Biochemist: A tyrosine sits between a proline and an arginine on a loop of our target, a haemophore haem-binding domain-containing protein from Mycobacteriaceae. Facing it is an 87-residue helical minibinder.

The target sequence is: MRRGMFGVPLLATTVLMSLINAPMAAAGDNDCALLLPAADQLEAVFNEIAPRGTPPWVAAQVRAPLSPLHNLSSPPGIDLRIRSNMVASQIDNGDPYRPATPERLASDLAKARDLLVAVREWCAP

The starting binder is: NKKKELKKLLDEYIDKLLNAKTREEKAEIYKEFVEKGKEITGYDEDSVEDAADYIKANVGEKGPKEVKEIYKKIVKQFERILGVKLD

Predicted structure:
Amino acid sequence: MRRGMFGVPLLATTVLMSLINAPMAAAGDNDCALLLPAADQLEAVFNEIAPRGTPPWVAAQVRAPLSPLHNLSSPPGIDLRIRSNMVASQIDNGDPYRPATPERLASDLAKARDLLVAVREWCAP
Amino acid sequence: NKKKELKKLLDEYIDKLLNAKTREEKAEIYKEFVEKGKEITGYDEDSVEDAADYIKANVGEKGPKEVKEIYKKIVKQFERILGVKLD
């Protein structure tokens, strides 16, 4: 049947599949295998933080997801790692340069949550 | 001219970070940077603190030789965070 000629659609499909299947790497794509699991873990811990009443041992729970996040090249990933460590230090007062206050913890937590969104957008397919 | 003042403040902050010994010194270095940064830039405290903390994160745990090797990266991060150019 002459109406069974789908060669052009197959070529178009092949090109699309190549684009879809190719690692069309945006900047930081290698980072995303580390960042996305860490972002999920951080979001869960952040939901347990109350600026006026968070126990100091929660700081270790914030820091634990950060341990594989070294040598990142993506800007939102770098920023997330740094800001989340600042959240941890506001919980346990572990930063001698920047003494802990509820106001700083609240501000750092809000910025860290925004960076979770930025990381997920950066890493979106 | 404010670019030169801000560059000088950045360089002084890095030097002080490398040489601080006590918790009291460290807290004063950070406070001084934030106060002067606000004065030079007119930005709010949160914006200047963001820059202070990113510099500290890049300089902390490093010696003078290592910091010299990454100095251009440190300046780039500072410029990105504050939205300025220090050329």
């Amino acid at each position: 049947m002459r109406r069974g000629m789908f060669g052009v659609p197959l070529l178009a499909t092949t090109v699309l599949m190549s684009l879809i299947n190719a690692p069309m790497a945006a900047a930081g794509d290698n980072d995303c295998a580390l960042l996305l699991p860490a972002a999920d873990q951080l979001e869960a811990v952040f939901n347990e933080i109350a600026p006026r009443g968070t126990p100091p041992w929660v700081a270790a729970q914030v820091r634990a997801p950060l341990s594989p996040l070294h040598n990142l090249s993506s800007p939102p990933g770098i920023d997330l790692r740094i800001r989340s460590n600042m959240v941890a230090s506001q919980i346990d007062n572990g930063d001698p340069y920047r003494p802990a206050t509820p106001e700083r913890l609240a501000s750092d937590l809000a910025k860290a949550r925004d960076l979770l969104v930025a990381v997920r957008e950066w890493c979106a397919p | 001219n404010k670019k030169k003042e801000l560059k000088k403040l950045l360089d002084e902050y890095i030097d002080k970070l490398l040489n601080a010994k006590t918790r009291e010194e460290k807290a004063e270095i950070y406070k001084e940077f934030v106060e002067k940064g606000k004065e030079i830039t007119g930005y709010d405290e949160d914006s200047v603190e963001d820059a202070a903390d990113y510099i500290k994160a890049n300089v902390g745990e490093k010696g003078p030789k290592e910091v010299k090797e990454i100095y251009k990266k440190i300046v780039k991060q500072f410029e990105r965070i504050l939205g300025v150019k220090l050329d």

Structural biologist: Every structure and outcome we discuss is computed, and none rests on a binding measurement. That tyrosine is the target's Tyr97. All mutations are in the binder, and each round is built on and compared with the working design, the best so far.

Biochemist: What happens with valine in place of Leu17 and isoleucine in place of Tyr30?

Structural biologist: Leu17, on helix 1, and Tyr30, on helix 2, both rest against target Tyr97, and Tyr30 also hydrogen-bonds to target Arg98. Predicted binding is weaker, with no reliable placement of the binder. Shorter, branched side chains may cradle the loop less well, though the two effects cannot be separated.

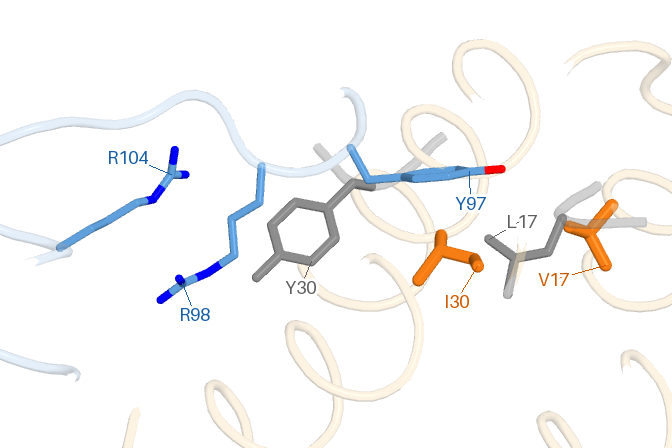
Valine in place of Leu17 and isoleucine in place of Tyr30, overlaid on the earlier pose near target Tyr97 and Arg98, with old side chains gray, new ones orange and target residues blue. The close-ups each come from a single predicted structure, whose polar contacts are dashed; the discussion ignores those that don't recur across predictions.

Biochemist: And methionine in place of both Lys26 and Asp53?

Structural biologist: Lys26, on helix 2, lies along target Pro96 and Tyr97. Asp53, on helix 3, touches target Met86 and forms a salt bridge with Arg98, though it sits near the like-charged Asp95. This is a poorer predicted binder, and its position is uncertain. Losing the bridge may outweigh any relief from repulsion.

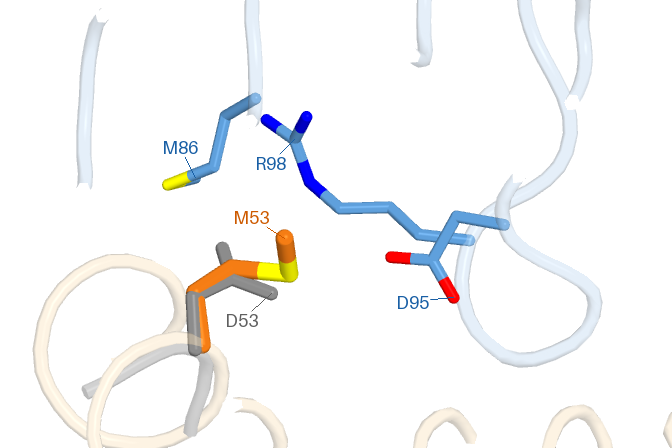
Methionine in place of Asp53, overlaid on the earlier pose near target Met86, Asp95 and Arg98.

Biochemist: What about asparagine in place of Arg23, with glutamine in place of Asp46?

Structural biologist: Arg23, on helix 2, leans on target Pro96, while Asp46, on helix 3, grazes target Ser107 and Lys111. The modelled interaction gets weaker, and no dependable arrangement emerges. The cost could be less cover for the proline, or a negative charge lost near the lysine.

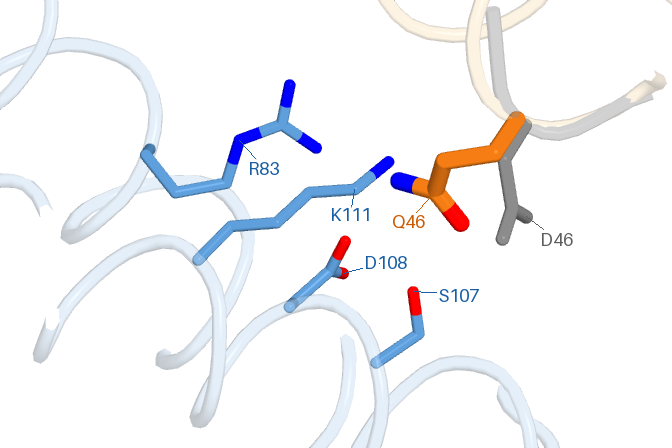
Glutamine in place of Asp46, overlaid on the earlier pose near target Ser107 and Lys111.

Biochemist: Tryptophan in place of Glu49, and phenylalanine in place of Tyr54?

Structural biologist: Both are on helix 3, where Glu49 pairs with target Arg98 and Tyr54 covers target Ile82. Predicted binding is weaker and the docking unclear. The lost charge, added bulk or missing hydroxyl could each contribute.

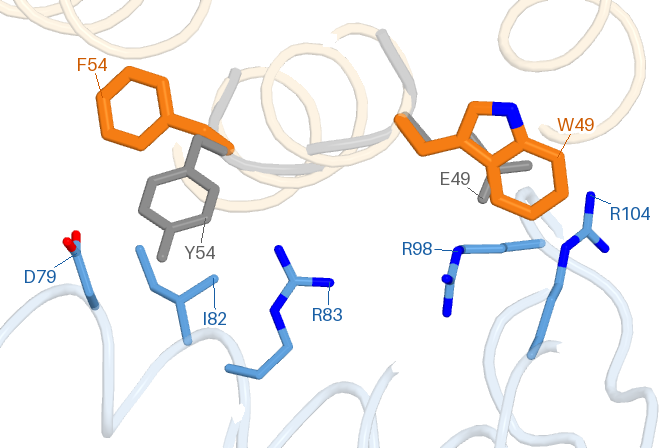
Tryptophan in place of Glu49 and phenylalanine in place of Tyr54, overlaid on the earlier pose near target Ile82 and Arg98.

Biochemist: Phenylalanine in place of Lys26, plus arginine in place of Lys56?

Structural biologist: Both lysines flank target Tyr97, and Lys56, on helix 3, forms a salt bridge with target Asp95. The pair makes a poorer predicted binder, with no settled position. Arginine keeps the charge, so perhaps shape matters there, or the phenylalanine is responsible.

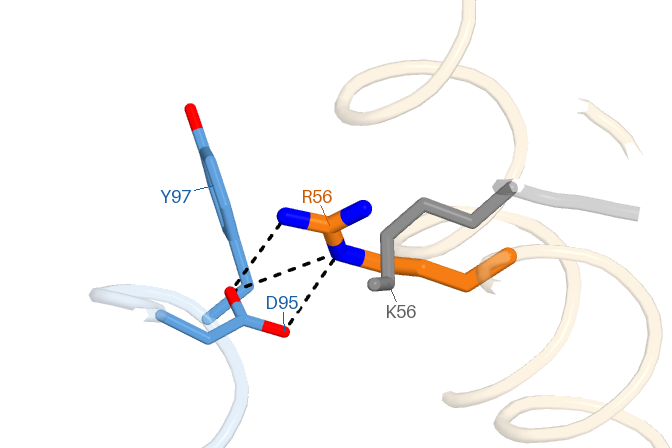
Arginine in place of Lys56, beside target Asp95 and Tyr97.

Biochemist: What does arginine in place of Ala27 do?

Structural biologist: Ala27, on helix 2, only brushes target Pro96 and Tyr97. The modelled interaction gets far stronger, and this becomes the working design. Arg27 reaches target Pro99, so its long side chain probably extends the hold along the loop.

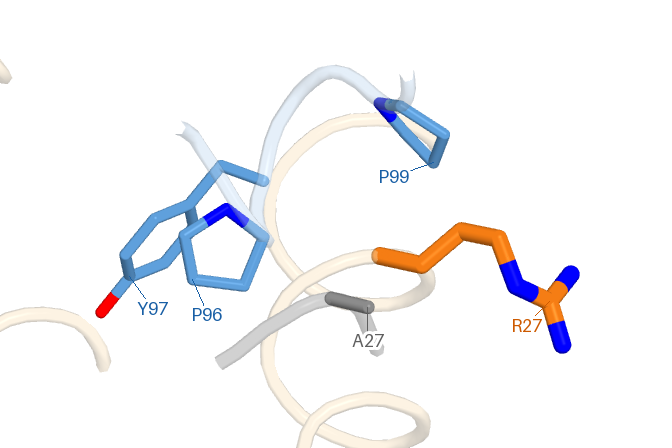
Arginine in place of Ala27, beside target Pro96, Tyr97 and Pro99.

Biochemist: And methionine in place of both Arg27 and Lys56?

Structural biologist: Arg27 meets target Pro99, while Lys56 pairs with target Asp95 and lies against Tyr97 and Arg98. Predicted binding is far weaker, and the new contacts cannot be trusted. Methionine offers length without charge, which suggests that at least one position needs more than a greasy chain.

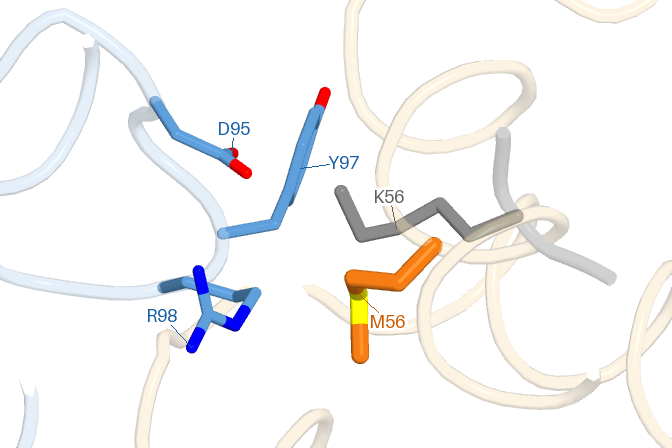
Methionine in place of Lys56, beside target Asp95, Tyr97 and Arg98.

Biochemist: How about methionine in place of Ala20?

Structural biologist: Ala20, in the loop after helix 1, just skims target Tyr97. The variant is a poorer predicted binder. Met20 finds no lasting contact with the target, so its extra length apparently buys nothing.

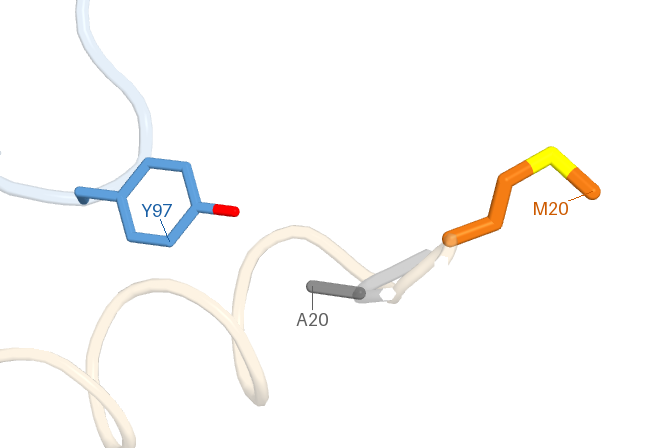
Methionine in place of Ala20, shown with target Tyr97.

Biochemist: What comes of the round with tryptophan in place of Asp50 and arginine in place of Tyr54?

Structural biologist: Asp50, on helix 3, forms salt bridges with target Arg83 and Lys111, and Tyr54 now rests on target Asp79 and Ile82. The modelled interaction gets much weaker, leaving the binder's placement in doubt. Removing an acid and adding a base near two positive target residues is plausibly unfavorable, as is the added bulk.

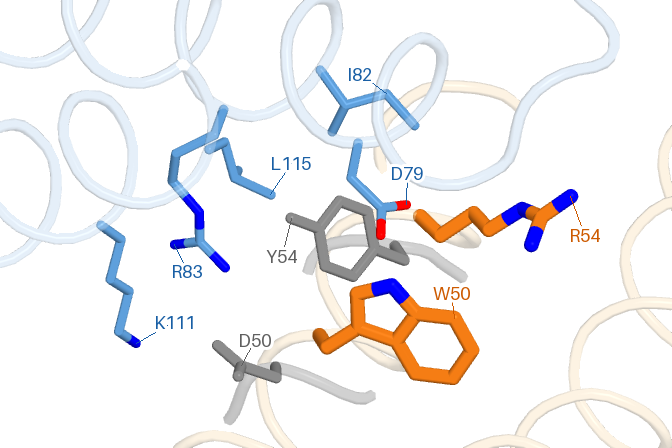
Tryptophan in place of Asp50 and arginine in place of Tyr54, overlaid on the earlier pose near target Ile82, Arg83 and Lys111.

Biochemist: And aspartate in place of Tyr54, alone?

Structural biologist: That removes the ring lying over target Asp79 and Ile82. Predicted binding is far weaker. Asp54 still touches the isoleucine, but a small acid probably covers it poorly and may be repelled by target Asp79.

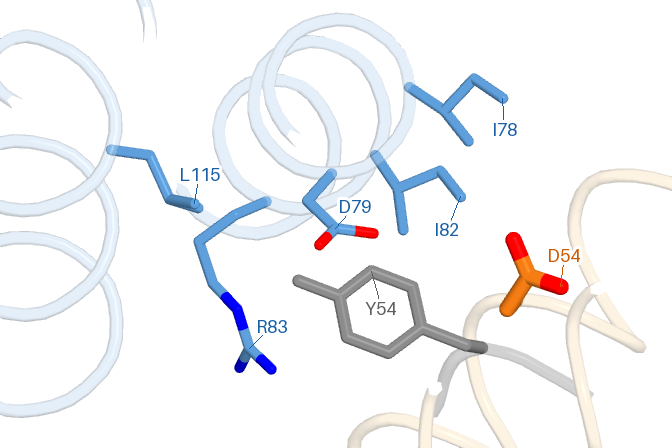
Aspartate in place of Tyr54, beside target Asp79, Ile82 and Arg83.

Biochemist: Phenylalanine in place of Arg27?

Structural biologist: The arginine supplies the contact with target Pro99. This is a much poorer predicted binder, with no convincing fit. Aromatic rings often suit proline, but here arginine's reach, flexibility or charge seems to matter, and alanine lacks those too.

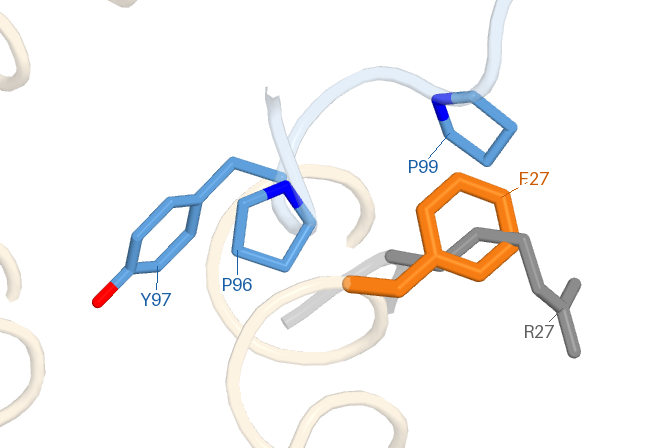
Phenylalanine in place of Arg27, beside target Pro96, Tyr97 and Pro99.

Biochemist: What about valine in place of Lys26?

Structural biologist: Lys26 stretches across target Pro96 and Tyr97. With valine, the modelled interaction gets far weaker and the geometry becomes unreliable. Lysine's long, slender hydrocarbon stretch probably lines the loop in a way valine cannot.

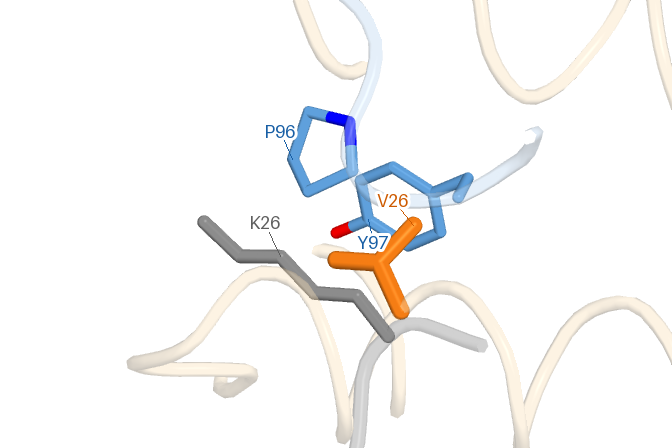
Valine in place of Lys26, overlaid on the earlier pose near target Pro96 and Tyr97.

Biochemist: Leucine in place of Ile81?

Structural biologist: The binder's Ile81, on helix 4, has no consistent contact with the target. Predicted binding is weaker. Leucine has none either, so the contacts do not explain this.

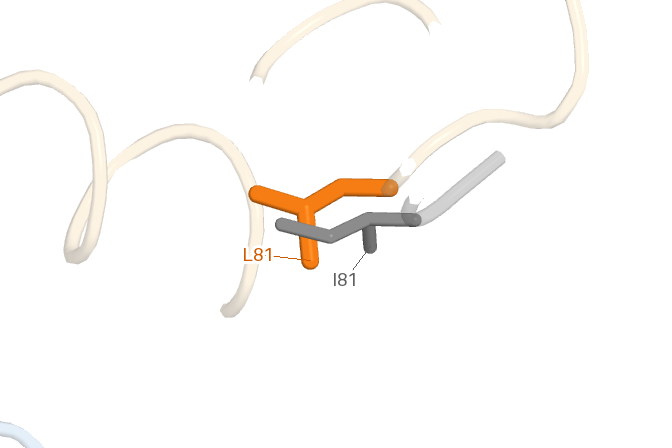
Leucine in place of Ile81, with no target residue close enough to draw.

Biochemist: And lysine in place of Glu28?

Structural biologist: Glu28, on helix 2, does not engage the target. Predicted binding is essentially unchanged, and the working design keeps glutamate. Lys28 also stays clear, which may be why the charge reversal is tolerated.

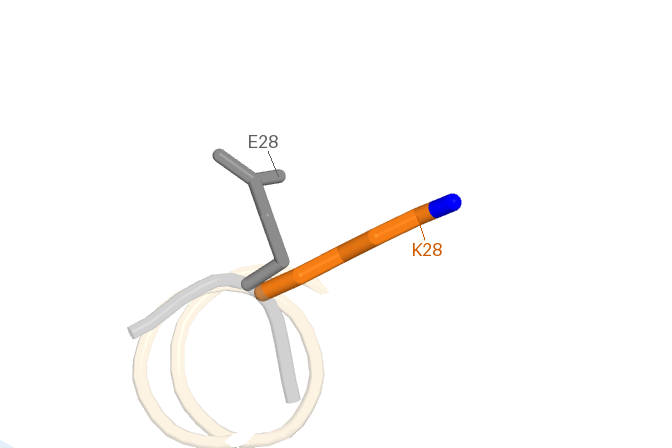
Lysine in place of Glu28, with no target residue near enough to show.

Biochemist: What does glutamine in place of Gly60 do?

Structural biologist: Gly60, on helix 3, has no regular partner on the target. The result is a better predicted binder, and the mutation is carried forward. Gln60 lightly touches target Tyr97, and the binder's Glu61 gains a salt bridge with target Arg81. Replacing glycine may also steady the helix.

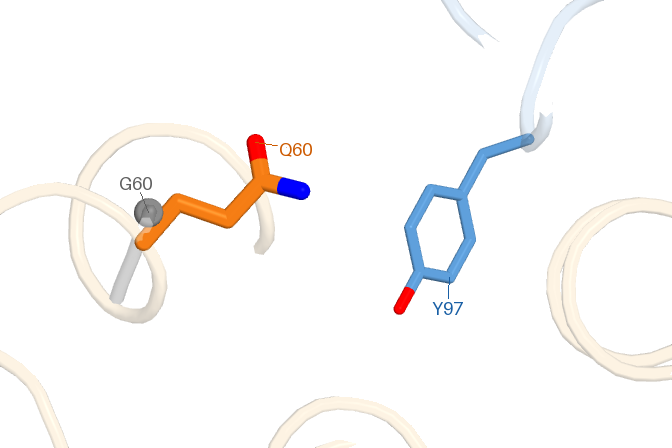
Glutamine in place of Gly60, beside target Tyr97.

Biochemist: And asparagine in place of Asp50, with phenylalanine in place of Ala57?

Structural biologist: Asp50 bridges target Arg83 and Lys111, and Ala57, also on helix 3, touches target Ile82. The modelled interaction gets stronger, so both mutations join the working design. Asn50 hydrogen-bonds to target Arg83 and stays against Lys111, while Phe57 spreads over target Ile82, Asn85 and Met86. Elsewhere, binder Gln77 gains a hydrogen bond to target Asp79 and binder Arg80 meets target Pro75, while binder Ile29 loses contact with target Tyr97. Broader nonpolar burial is a plausible reason, but neither mutation is tested alone.

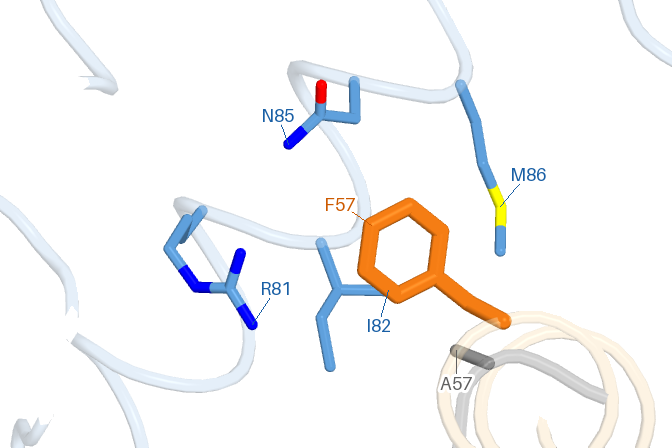
Phenylalanine in place of Ala57, beside target Ile82, Asn85 and Met86.

Biochemist: Which design comes out best overall?

Structural biologist: That one, a far better predicted binder than the start, carrying Arg27, Asn50, Phe57 and Gln60 in a confidently modelled interface.

Its sequence is: NKKKELKKLLDEYIDKLLNAKTREEKREIYKEFVEKGKEITGYDEDSVENAADYIKFNVQEKGPKEVKEIYKKIVKQFERILGVKLD

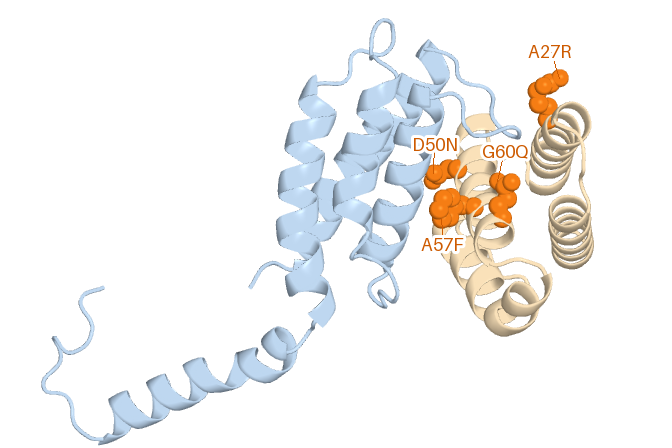
The whole final complex, with the target pale blue, the binder pale orange and side chains that differ from the start as orange spheres.

Biochemist: So what does this target want from a binder?

Structural biologist: The predictions favor enclosing the target's loop from Asp95 to Pro99. Binder Leu17, Lys26, Tyr30, Lys56 and Gln60 surround its tyrosine, while long, flexible side chains at binder positions 23, 26 and 27 line its prolines. Single mutations make the clearest case there for lysine at 26 and arginine at 27.

Over the target's helix around Ile82 and Met86, they favor aromatic rings: tyrosine at binder position 54 and, with the evidence shared with Asn50, phenylalanine at 57. Polar partners complete the fit, with binder Asp46 meeting target Lys111, binder Asn50 and Asp53 meeting target Arg83, binder Lys56 meeting target Asp95, binder Glu61 meeting target Arg81, and binder Arg80 meeting target Asp79.

They argue against valine at binder position 26, alanine or phenylalanine at 27, a small acid at 54 and methionine at 20. Even a conservative mutation away from the interface, such as leucine at 81, can weaken predicted binding.